The target is peptidyl-tRNA hydrolase, an enzyme that frees tRNA from unfinished peptides. The site is a largely helical surface with acidic and nonpolar side chains, bordered by a strand and a loop.

Target sequence: MTRESNPDKLYIAVRADIAPGLQTAQACHAAFQFYHEHPELTREWIRTSNFIVIVNVENEEQLITLATDARLGEGLAVSMVNEPDLGDEYTAIAIEAGETASALCASFPLCLRNAFTY

The binder is a 123-residue nanobody, numbered sequentially rather than by an antibody scheme.

Starting sequence: EVQLVESGGGVVQPGGSLRLSCAASGFDIKIYGMYWYRQAAGIERELIASISIKDSTKYVDSVKGRFTISRDNSENTMYLQMNSLRAEDTGLYYCAAYRIYRGSSSGELLGYWGQGTLVTVSS

Computed backbone of the complex, before any changes:
Amino acid sequence: MTRESNPDKLYIAVRADIAPGLQTAQACHAAFQFYHEHPELTREWIRTSNFIVIVNVENEEQLITLATDARLGEGLAVSMVNEPDLGDEYTAIAIEAGETASALCASFPLCLRNAFTY
Amino acid sequence: EVQLVESGGGVVQPGGSLRLSCAASGFDIKIYGMYWYRQAAGIERELIASISIKDSTKYVDSVKGRFTISRDNSENTMYLQMNSLRAEDTGLYYCAAYRIYRGSSSGELLGYWGQGTLVTVSS
């Protein structure tokens, strides 16, 4: 094997039931929150991969379900963003990069996939 | 009222099998991660098997290949099939349910525990 065949991707999940501009901002918050909480993991991921995948979940309940399975079911590092302007609801999460995160997120659509269909 | 009730424990010879049940009431197990813990005498409770909300299963090495966790969401019940039982499997078996609950940015856990069912493996 002459090089890494598939870089580990940092998955960010964002609620689809908020405005697209807010979805974008919350994805950024999730990335920053993850670096703040897991600086060593983030530095290694930046060095070896630096690929981000942003997916949509339908609502807060689906976001919490994904976070529960990732953190408690799989033992992954997960950072969660809550938004005070939405009654402290969770809006986005970032999940430790790796094959397990990819498997957990495989069924979700990419964020803002319809943004280019004006 | 929220309740988890384990059943199916008993006395069995080495190499035998038991099937434990964990029946839930007052909440819906389909939105929870579900867990089996074991506590042998003089030892802290240890996680031995888990099943995620999306039915991904995990086991500690000492039970892998011998124990199978499963659940039936329509019956609101989780199971542990225990095969090829050994003396070291003796202990109290607890089920638990966990879910992240809204709170601070790190998320709080909402968790329920059963009272335990005794498994004794002796010759």

All structures and binding outcomes here are computed, not measured. At the start, the binder's CDR2 loop meets target T65, T68, D69 and E74, while CDR3 reaches from the helical surface to target M80 and Y90. Each trial changes the incumbent, meaning the best design so far, and is compared with it.

Does the R99->G variant outperform the starting design at binding?

No, it is predicted to underperform by a wide margin. In CDR3, R99 forms a salt bridge with target E61, hydrogen-bonds to that residue's backbone and to T65, and rests against I64. Glycine has no side chain to do any of this, which probably explains why the variant cannot be placed reliably on the target.

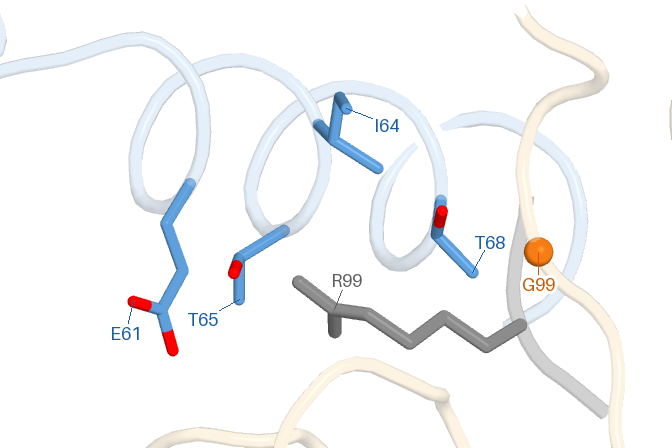
R99->G beside target E61, I64, T65 and T68, with the old side chain in gray, the new residue in orange and the target's residues in blue. Dashes in these pictures mark polar contacts in a single prediction; a bond that most other predictions lack is treated as absent in the text.

Is I53->S a favourable change for binding the target?

It is predicted to be neutral, and the incumbent stays. In CDR2, I53 lies against target T65, T68 and D69, with a backbone hydrogen bond to D69. Serine keeps that bond and trades the packing for a further hydrogen bond to D69. Elsewhere, binder K54 loses its bond to D69 and binder R99 its salt bridge. The new polar contact may offset these losses.

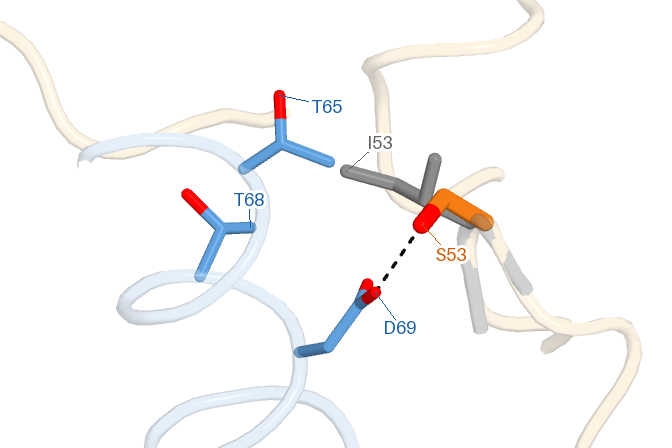
I53->S with target T65, T68 and D69.

So if I introduce R99->T, does binding go down?

Yes, predicted binding drops steeply, and no convincing complex forms. Threonine can hydrogen-bond, but it is short and uncharged. Together with the glycine result, this suggests that the position needs arginine's reach and charge to engage target E61 and its neighbours.

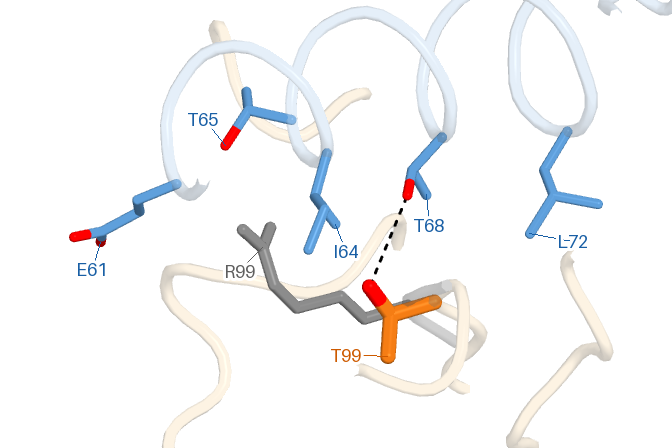
R99->T with target E61, I64, T65, T68 and L72.

Should I expect I31->F + S50->N + I53->L + G103->Y to boost binding?

No, expect a large decline. In the incumbent, I31 of CDR1 grazes target E61, G103 of CDR3 grazes target Y90, S50 of CDR2 makes no lasting contact, and I53 sits on the helical surface. The variant has no dependable binding position. Added aromatic bulk may be hard to accommodate, but no single change can be blamed.

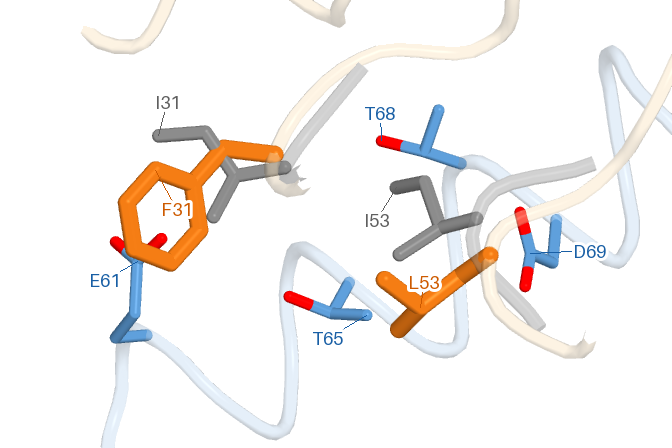
I53->L and I31->F, overlaid on the earlier design's pose, with target E61, T65, T68 and D69.

Would I100->W likely compromise the binder's hold on the target?

Yes, the predicted hold weakens. I100 of CDR3 nestles among target A67, T68, R71 and M80, and its backbone hydrogen-bonds to T68. With tryptophan, the binder's placement becomes uncertain. Both side chains are hydrophobic, so the size of the rigid double ring is the likelier problem.

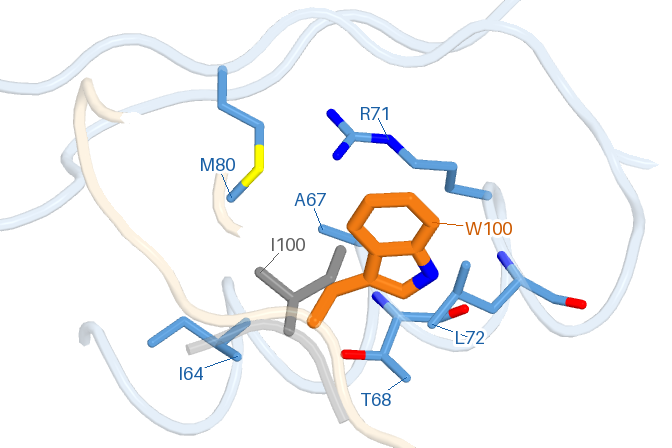
I100->W, overlaid on the earlier design's pose, with target I64, A67, T68, R71, L72 and M80.

Hypothetically, would S105->T make this binder worse or better?

Neither, according to the prediction. S105 of CDR3 only brushes target M80, N82 and Y90, whereas threonine settles against N82. Binder R102 swaps packing for a salt bridge with target E89, and binder S106 loses its backbone hydrogen bond to target R71. The gains and losses appear to cancel, and the change is not kept.

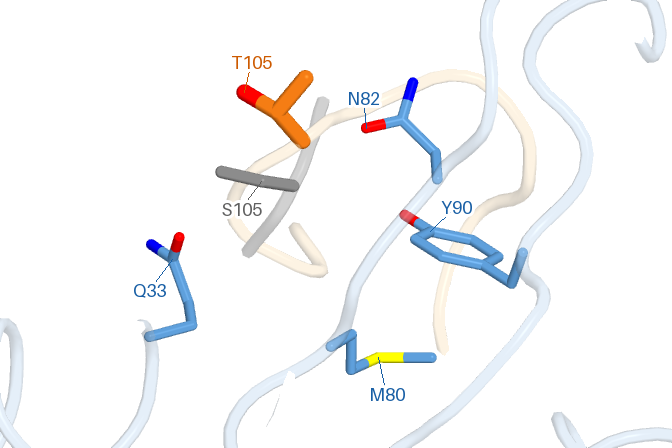
S105->T with target Q33, M80, N82 and Y90.

Does the Y35->F + S52->R + I100->M + S105->N variant outperform the incumbent?

No, they are predicted to perform alike, although the variant sits differently on the target. Binder position 35 moves from the fringe of target L72 and G73 to lie against I64 and Y90. Position 52, formerly just touching target D69, now forms a salt bridge with E60. Binder M100 leaves the isoleucine's patch for target N82, D88 and Y90, while N105 has no lasting partner. With the whole arrangement altered, the tie says little about each change, and the incumbent stays.

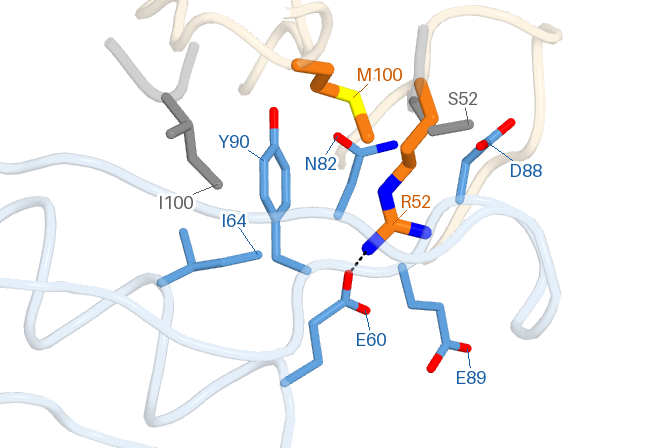
I100->M and S52->R, with the old binder overlaid on the new pose, beside target E60, I64, N82, D88, E89 and Y90.

Could you say whether K54->W is favourable for binding?

It is predicted to be unfavourable. K54 of CDR2 hydrogen-bonds to target D69 through its backbone, and the tryptophan variant finds no well-defined placement. A bulky ring may disturb the loop's approach to D69, and losing a positive charge near an acidic surface could also contribute.

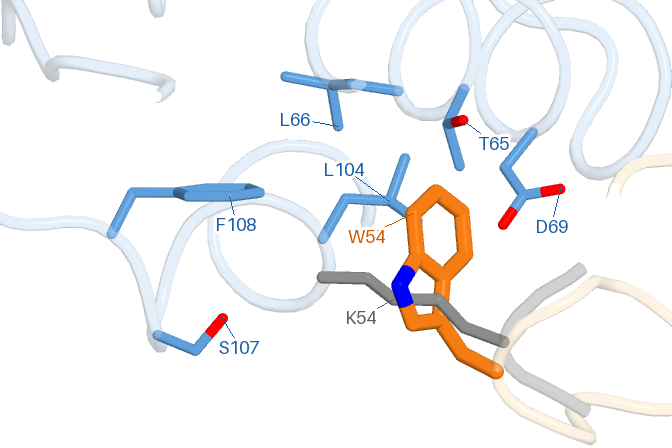
K54->W, overlaid on the earlier design's pose, with target T65, L66, D69, L104, S107 and F108.

If I introduce I53->R + K58->Y + S104->F + S105->V, does binding go down?

Yes, predicted binding falls sharply, leaving no trustworthy complex. Tyrosine cannot reproduce the salt bridge from K58 of CDR2 to target E74, and arginine puts a long, charged chain where I53 meets the helical surface. Binder S104, whose backbone bonds to target Y90, and the lightly engaged S105 both become larger and nonpolar. The trial does not separate these effects.

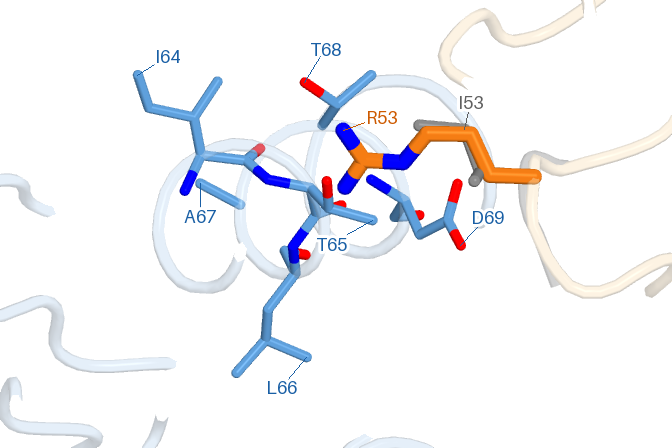
I53->R, overlaid on the earlier design's pose, with target I64, T65, L66, A67, T68 and D69.

Should I expect a boost from S105->Q?

No, expect essentially no change, so serine stays. The serine skims target M80, N82 and Y90, and glutamine skims only Y90. As with threonine, the result suggests a peripheral position that tolerates different polar side chains.

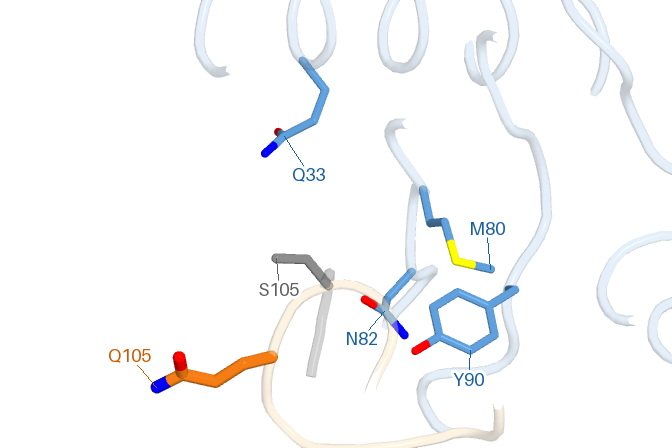
S105->Q with target Q33, M80, N82 and Y90.

Is K58->E + I100->V + S104->P + S105->G likely to compromise the binder's hold?

Yes, the predicted hold is far weaker, and the bound position is unresolved. Glutamate at 58 would face target E74 with a like charge, and valine offers less surface to the patch around target T68 and M80. Proline and glycine may reshape CDR3 where the backbone of S104 bonds to target Y90. Each is a plausible cause, but none is tested alone.

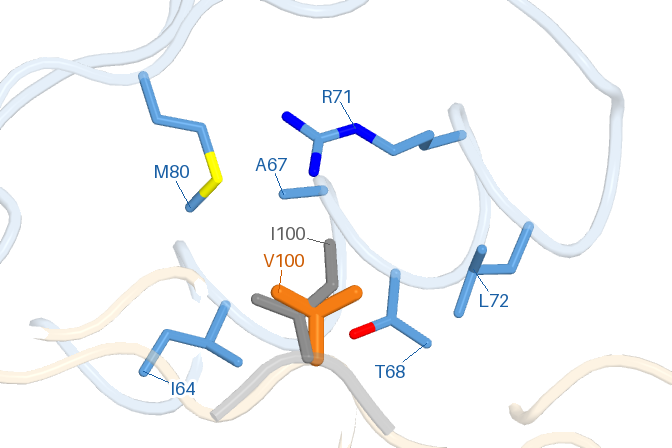
I100->V, overlaid on the earlier design's pose, with target I64, A67, T68, R71, L72 and M80.

Would I31->L + S52->T + K54->G + L110->I make binding worse or better?

Far better, by the prediction, and this variant becomes the incumbent. Binder S52 only grazes target D69, whereas threonine, with its extra methyl group, fits against D69 and G73. G54 keeps the backbone hydrogen bond to D69, so that bond does not need lysine. Binder position 31 still just touches target E61, and position 110 in CDR3 still has no lasting contact. A closer CDR2 fit is a reasonable explanation, but the credit belongs to the four changes together.

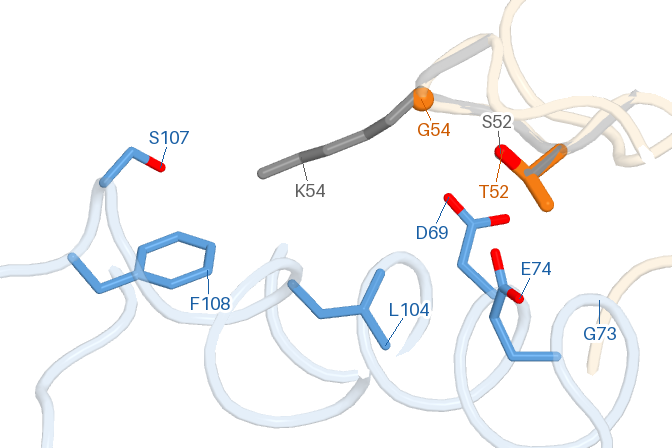
S52->T and K54->G with target D69, G73, E74, L104, S107 and F108.

Does the Y101->P variant outperform this incumbent?

Yes, it is predicted to bind better, and it is carried forward. Y101 of CDR3 has only glancing contact with target Y90, and proline has similarly light contact with I64 and Y90. Nearby, binder G103 gains a backbone hydrogen bond to target E60, while binder R102 stops packing against E89 and binder S104 loses its bond to Y90. Because proline restricts the backbone, the benefit probably comes from loop shape.

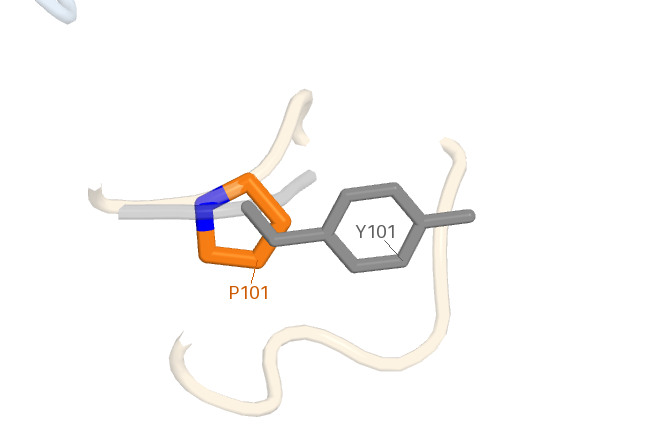
Y101->P, with no target residue close enough to be drawn.

Is I53->M a favourable change?

No, it is predicted to be unfavourable. Methionine meets the same target residues as isoleucine, T65, T68 and D69, and keeps the backbone hydrogen bond to D69. The contacts do not explain the decline.

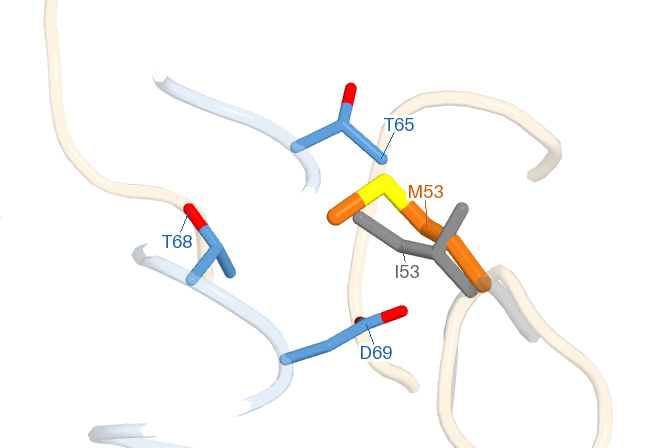
I53->M with target T65, T68 and D69.

So if I introduce I100->M, does binding drop?

No, predicted binding holds steady, and isoleucine stays. In the incumbent, I100 contacts target I64, A67, T68, R71, L72 and M80. Methionine gives up I64 and M80 but keeps the rest, including the backbone bond to T68. A flexible nonpolar chain of similar size seems to fit where tryptophan does not.

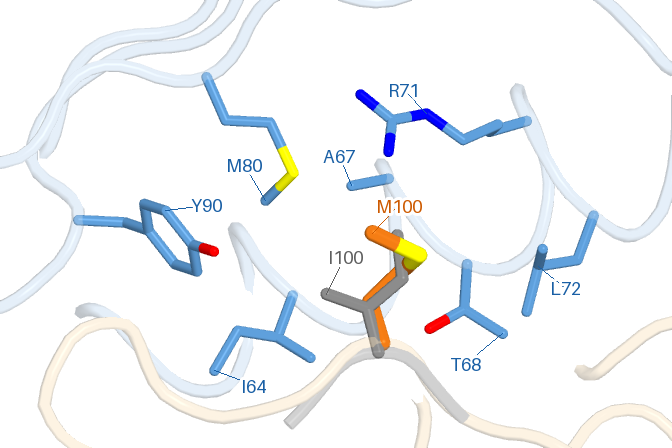
I100->M with target I64, A67, T68, R71, L72, M80 and Y90.

Should I expect S104->Y to strengthen binding?

No, expect a decline. Binder S104 now lightly touches target E60, G87, D88 and E89. Tyrosine lies against N82 and D88 and makes a backbone-to-backbone hydrogen bond with D88, while binder R99 loses its hydrogen bonds to target T65 and the backbone of E61. The ring may gain local contact at the expense of the overall fit of CDR3.

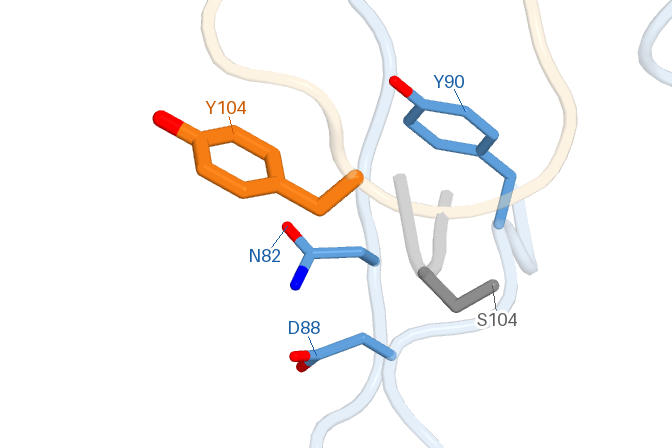
S104->Y, with the old binder overlaid on the new pose, beside target N82, D88 and Y90.

Would D55->G likely compromise the hold on the target?

No, the hold is predicted to tighten, and the change is kept. Neither residue at this CDR2 position makes lasting contact with the target, so contacts do not account for the gain. Removing a negative charge near an acidic surface may help, as may a freer backbone. Binder R99 loses the same hydrogen bonds as in the previous trial, so their loss alone is unlikely to explain that decline.

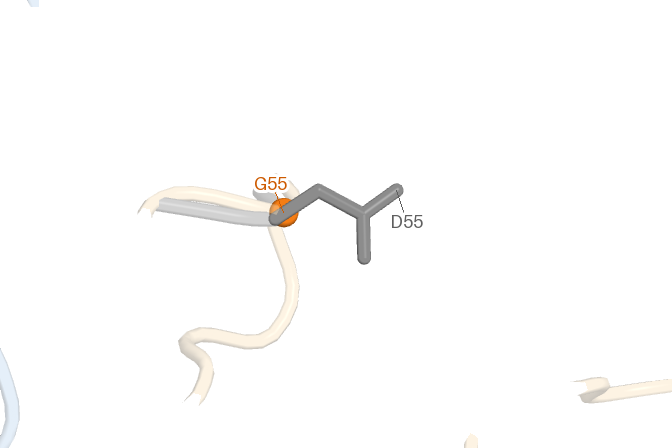
D55->G, with no target residue close enough to be drawn.

Which design is best overall?

It carries I31->L + S52->T + K54->G + D55->G + Y101->P + L110->I. It is predicted to bind far better than the start, and its interface is modelled with confidence.

Final sequence: EVQLVESGGGVVQPGGSLRLSCAASGFDIKLYGMYWYRQAAGIERELIASITIGGSTKYVDSVKGRFTISRDNSENTMYLQMNSLRAEDTGLYYCAAYRIPRGSSSGELIGYWGQGTLVTVSS

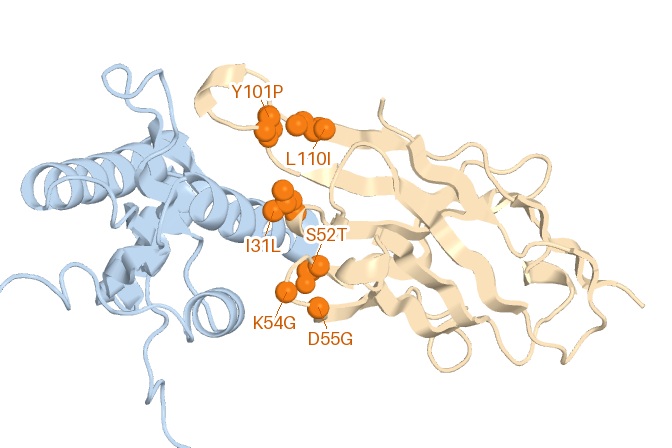
The whole final complex, with the target in pale blue, the binder in pale orange and the side chains that differ from the start as orange spheres.

What does this target want from a binder?

In CDR3, the predictions favour arginine at 99, paired with target E61, and a medium-sized nonpolar side chain at 100, on the patch around target A67, T68, R71 and L72. They also favour proline at 101, with the backbone of binder G103 bonding to target E60. Binder R102 and L109 add packing against target I64 and L72 respectively, and L31 of CDR1 rests on target E61.

In CDR2, the favoured arrangement has T52 against target D69 and G73, glycines at 54 and 55, and backbone hydrogen bonds from 53 and 54 to D69. Isoleucine and serine fare alike at 53. Binder S56 and K58 engage target E74, though neither is tested alone.

The predictions argue against glycine or threonine at 99, methionine at 53, and large aromatic side chains at 54, 100 or 104. Polar swaps at 105 make little difference.